Scientist: The target is bacterial GTP cyclohydrolase 1: MDRERIAAAVAEILRAIGEDPDRPDLRRTPRRVADLFAEMFGGLAIDPRTYLAGALPEEHGELVVIHDVTVRSMCEHHLVPMVGLAHVAYLPAGRIAGFDRIVKVVDAYARRPQIQERLTRQVADTIDEMLSPAGVAVRFELEHMCMTIRGSRRPGSRVVTTAYRGVFRDDPAWRAEFHAALE

The starting minibinder is: SMPLEVEGYPGATLGHYVDDDGNLVFEIAWETDDGYYLQIYPLLKDYDPDSDEQFDKFQQEAIEYVLEYLNQ

Colleague: All structures and effects on binding here are computed, not measured, and reflect how a structure prediction model judges the interface.

Scientist: The first variant has binder mutations Y37→K and Q72→M. Y37, in strand 3, pairs its backbone with target T162 and rests against Y164, while Q72 touches and hydrogen-bonds to target H77. What happens?

Colleague: It ranks far lower, so the starting design remains our template. The binder cannot be placed reliably, which leaves no new contacts to interpret and no way to separate the two mutations.

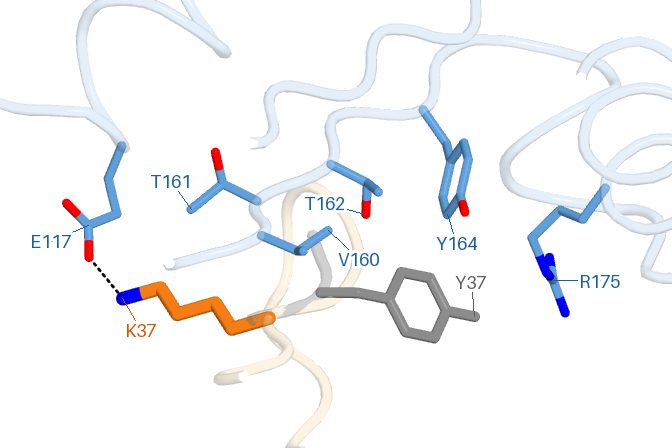
Y37→K near target T162 and Y164, with the old side chain gray, the new one orange and target residues blue. Dashes in these pictures mark polar contacts in a single prediction; a bond that most other predictions lack is treated as absent in the text.

Scientist: What about F58→W with E68→M, in the binder's helix? F58 lies against target R154, and E68 meets target M147, G151 and the S152 backbone.

Colleague: Predicted affinity is about the same, and neither is kept. W58 still meets R154, while M68 retains only M147, which binder Y69 now also touches. The glutamate's hydrogen bond may be dispensable.

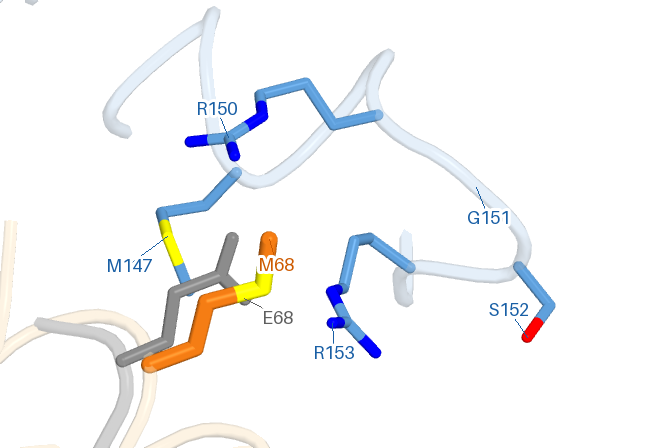
E68→M beside target M147, G151 and S152.

Scientist: Next come Y36→T and P42→D. Y36 sits against target E117, R121 and T161, while P42, in a loop, just grazes target S157.

Colleague: The calculation disfavors the pair. Both new residues only skim the target, binder L43 loses its hydrogen bond to S157, and binder Y69 stops packing against E117. Threonine may be too small to replace the ring, though losing proline could also loosen the loop.

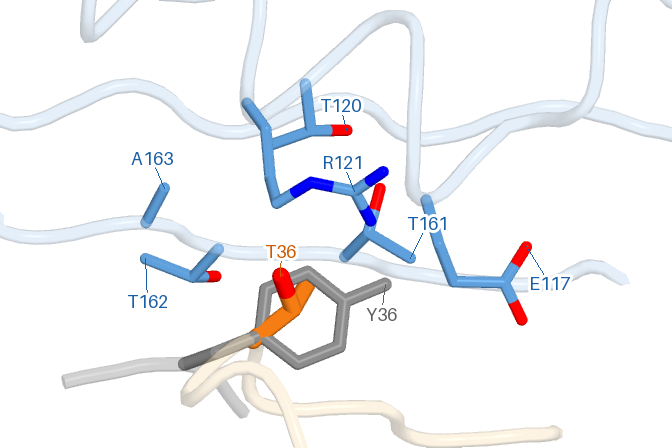
Y36→T among target E117, R121 and T161.

Scientist: And Y69→K alone? This helix tyrosine hydrogen-bonds to target E117 and nestles against E117, H144 and V159.

Colleague: Predicted affinity decreases sharply, and no reliable bound arrangement emerges. Lysine might seem a natural partner for a glutamate, but a flexible, charged chain probably cannot replace the ring's packing.

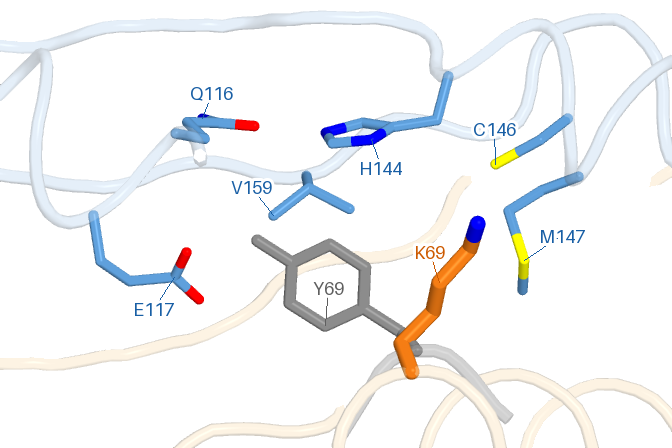
Y69→K laid onto the earlier design's pose, near target E117, H144 and V159.

Scientist: How do Y36→F and Y41→S fare? Y36 contacts target E117, R121 and T161. Y41 pairs its backbone with target R158 and lies across R158 and V160.

Colleague: This variant ranks higher and becomes the template. F36 keeps the old partners and adds target T120, T162 and A163. S41 retains only the backbone bond, and binder Y37 slips off target Y164. The ring at 36 may seat better without its hydroxyl, although that mutation is not isolated.

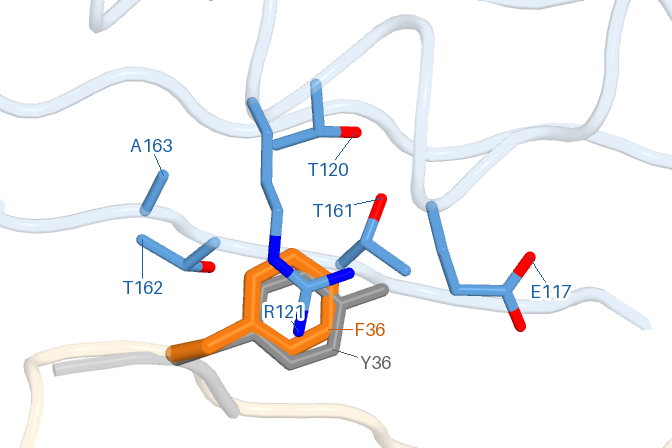
Y36→F with target E117, T120, R121 and T161 through A163.

Scientist: Now Y37→H. In this template, Y37 has just its backbone hydrogen bond to target T162.

Colleague: The ranking hardly moves, so tyrosine stays. Histidine makes the same bond, and presumably neither ring contributes much here.

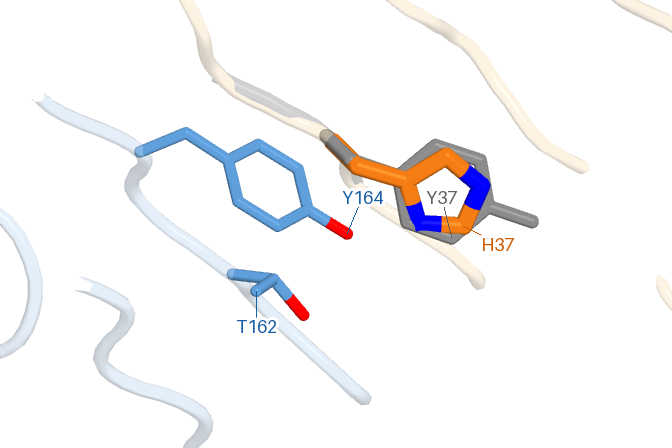
Y37→H beside target T162 and Y164.

Scientist: Take F36→Y with L38→V. F36 covers the target patch around E117, R121 and A163, while L38 only brushes target E117 and V159 through T161.

Colleague: The modelled interaction gets much weaker. Y36 keeps most of the patch but loses target T162, which binder Y37 now lies against. V38 packs against T161, and binder E31 gains a salt bridge to target R175. These contacts do not explain so large a drop; burying the hydroxyl or shortening the leucine could be costly.

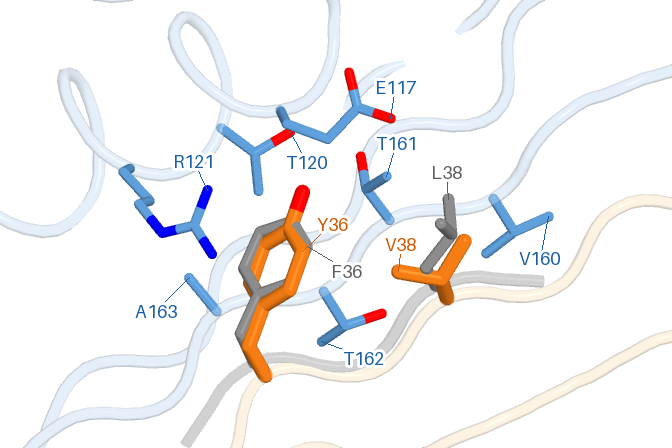
F36→Y and L38→V near target E117, R121, T161 and T162.

Scientist: What of Y37→V with S41→Y? The current residues offer only backbone hydrogen bonds, to target T162 and R158 respectively.

Colleague: Predicted affinity increases greatly, and both join F36 in the template. The backbone bonds persist, V37 reaches target Y164, and the restored Y41 covers target R158 and V160. Binder E31 also forms a salt bridge with target R175. Valine suits a strand and tyrosine supplies a broad surface, so both may contribute.

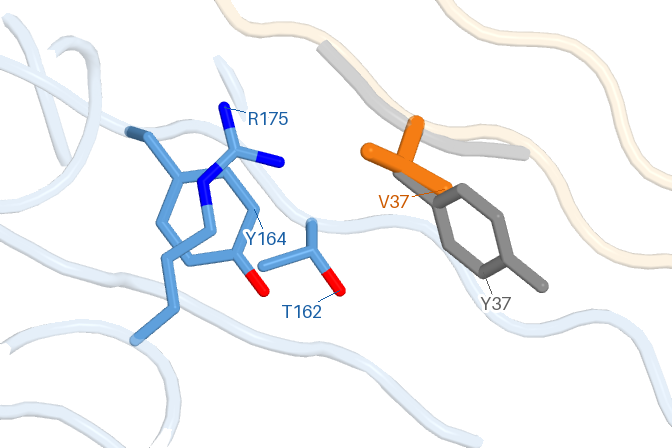
Y37→V with target T162, Y164 and R175.

Scientist: Then I28→F, in strand 2, where the isoleucine has no lasting contact with the target?

Colleague: It is predicted to stabilize the complex and is carried forward. F28 makes no lasting contact either, so the interface offers no explanation. Perhaps the larger side chain improves the binder's own packing.

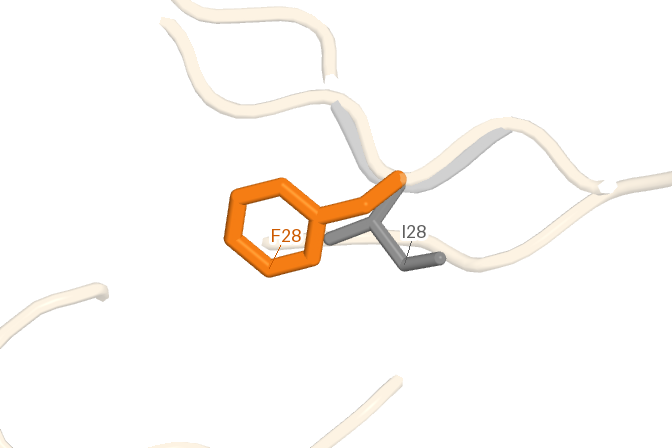
I28→F, with no target residue near enough to draw.

Scientist: Consider Q39→M and E68→D. Q39 pairs its backbone with target V160. E68 now touches target M147 and G151, forms a salt bridge with R150 and hydrogen-bonds to S152.

Colleague: Together they are strongly disfavored by the calculation. M39 leans on target V159 but loses the backbone bond, and D68 keeps only M147 and R150. Binder E31 also loses target R175, and binder Y65 loses S152. Disturbed strand pairing is a plausible cause, though the shorter aspartate may share responsibility.

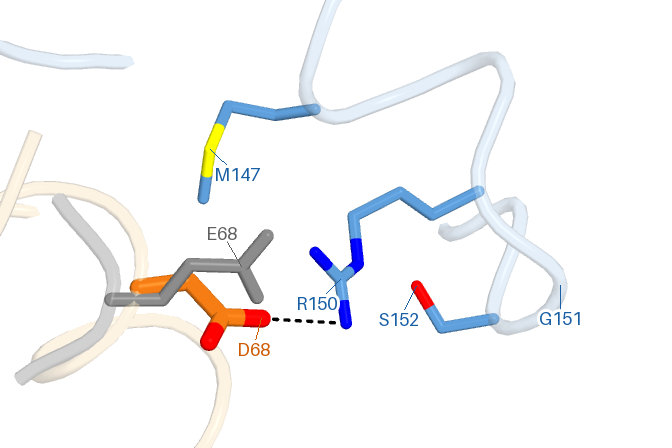
E68→D near target M147, R150, G151 and S152.

Scientist: What does E68→I do alone, given the glutamate's links to target M147, R150, G151 and S152?

Colleague: It ranks level with the template, which keeps E68. Isoleucine touches only M147, suggesting that the polar links bring little net benefit, perhaps because water competes for them.

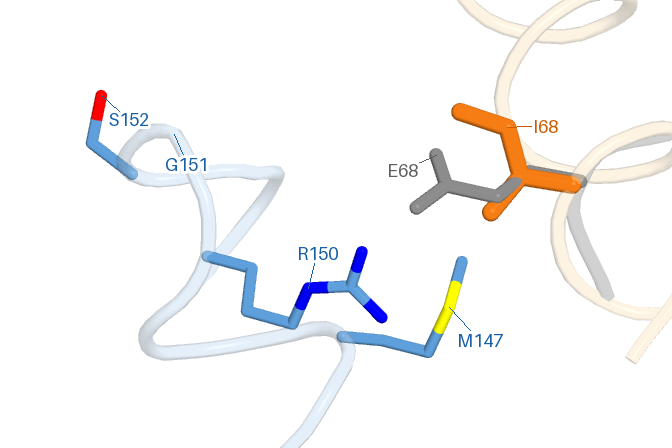
E68→I near target M147, R150, G151 and S152.

Scientist: Suppose E68→Q comes with Y69→E. E68 has those same partners, and Y69 sits against target E117, H144 and V159.

Colleague: That is predicted to destabilize the complex severely. Q68 merely grazes target H77, H78 and C146, E69 has only a hydrogen bond to H144, and binder Y65 loses target S152. As with lysine, a charged chain at 69 probably cannot stand in for the ring, and E117 may repel this one.

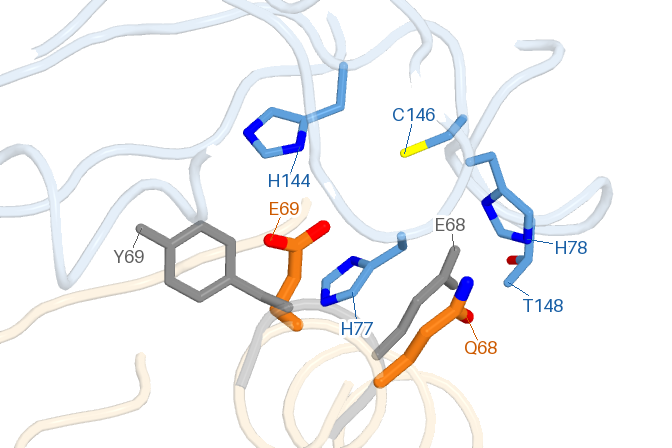
Y69→E and E68→Q, with the old binder laid onto the new pose, near target H77, H78, H144 and C146.

Scientist: How about Y41→F and Y65→F? Y41 lies over target R158 and V160, and Y65, in the helix, meets target M147, S152, R154 and S157.

Colleague: The modelled interaction is essentially unchanged, and the template stands. Both phenylalanines reproduce the tyrosines' contacts, so the hydroxyls appear unnecessary.

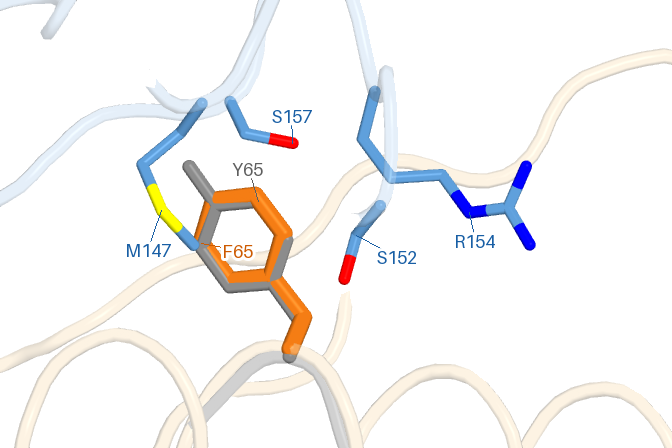
Y65→F among target M147, S152, R154 and S157.

Scientist: Next are F36→L and Y69→L. F36 spans target E117, T120, R121 and T161 through A163, while Y69 hydrogen-bonds to E117 and touches target H144 and V159.

Colleague: This variant ranks lower. L36 loses T161 and T162, while L69 gives up E117, keeps H144 and V159, and adds target M147. The binder's D33 and D34 gain polar links to target R121, R165 and R169, apparently without compensating. Leucine likely fills one or both sites less well than a ring.

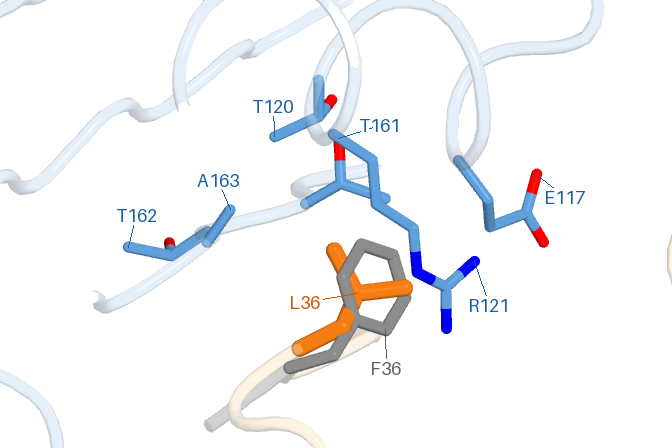
F36→L with target E117, T120, R121 and T161 through A163.

Scientist: And Q39→L with E68→Y? Q39 has its backbone bond to target V160, and E68 contacts target M147 and R150 through S152.

Colleague: There is a large decrease in predicted affinity. The binder shifts, and both new residues only skim the target. Binder D34 replaces G35 in pairing with target Y164, F36 pairs with target T162 and leaves E117, and the V160 bond disappears. That echoes the methionine at 39, although a bulky tyrosine at 68 could also drive the shift.

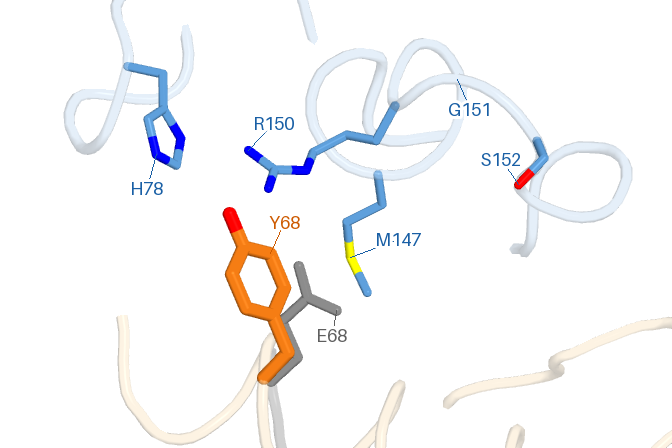
E68→Y near target H78, M147 and R150.

Scientist: What follows from Y41→F with L43→T? Y41 covers target R158 and V160, while L43 touches target G156 and hydrogen-bonds through its backbone to S157.

Colleague: The calculation shows no real preference, so neither is adopted. F41 keeps its contacts, and T43 holds S157 but loses G156. Binder Y65 and E68 also let go of target S152, which suggests these loop contacts are secondary.

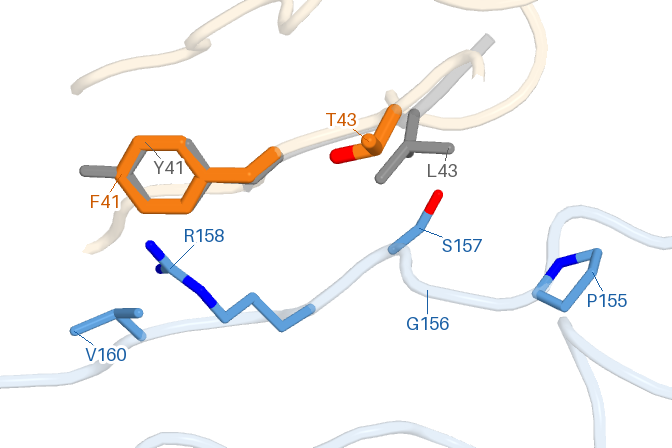
Y41→F and L43→T beside target G156, S157, R158 and V160.

Scientist: And if that same Y41→F accompanies E61→L? E61, in the helix, rests against target R154 and forms a salt bridge with it.

Colleague: Predicted affinity holds steady, and the template is unchanged. F41 keeps its backbone bond and target V160 but no longer lies against R158. L61 still touches R154, so the charge pairing seems to add little.

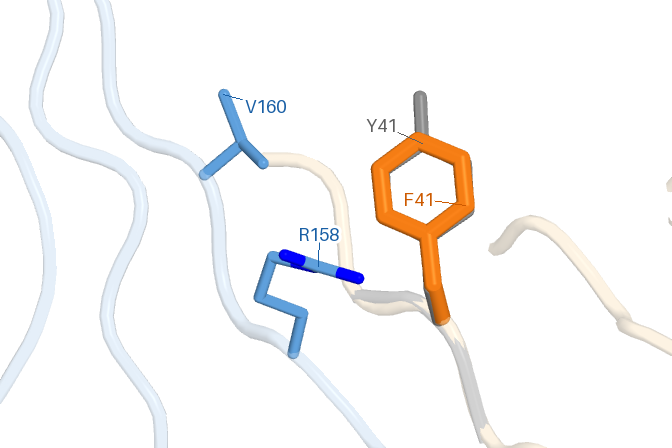
Y41→F with target R158 and V160.

Scientist: What about D33→M, at a loop position that only brushes target R169?

Colleague: It ranks about the same and is not kept. Methionine finds no steady partner, so this position probably matters little to the interface.

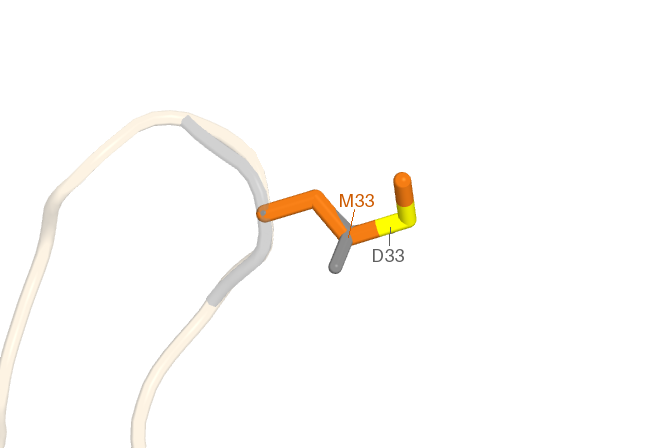
D33→M, with no target residue near enough to draw.

Scientist: Which design comes out best overall?

Colleague: The template carrying I28→F, Y36→F and Y37→V, which ranks far above the start and has a confidently predicted interface: SMPLEVEGYPGATLGHYVDDDGNLVFEFAWETDDGFVLQIYPLLKDYDPDSDEQFDKFQQEAIEYVLEYLNQ

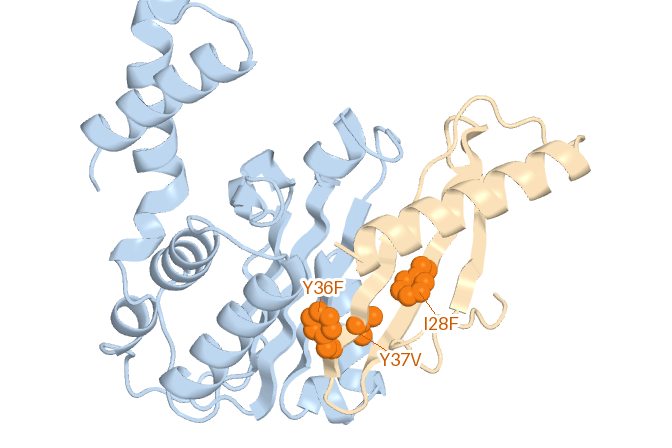
The final complex, with the target pale blue, the binder pale orange and side chains that differ from the start as orange spheres.

Scientist: So what does this target want from a binder?

Colleague: The predictions favor a strand whose backbone, at binder positions 35, 37, 39 and 41, pairs with target Y164, T162, V160 and R158. Along it they prefer phenylalanine at 36, valine at 37 and an aromatic ring at 41, although those preferences come from paired mutations. Away from the interface, they favor phenylalanine at 28.

On the binder's helix, they favor tyrosine at 69, against target E117, H144 and V159, and accept tyrosine or phenylalanine at 65. The salt bridges from 61 and 68 look optional, since hydrophobic replacements can rank equally well.

The clearest thing to avoid is a charged residue at 69. Variants that put a smaller side chain at 36, or restore its hydroxyl, also rank lower. Glutamine is the safer choice at 39, because both variants with a hydrophobic residue there, each also mutated at 68, lose the backbone bond to target V160 and much of their predicted affinity.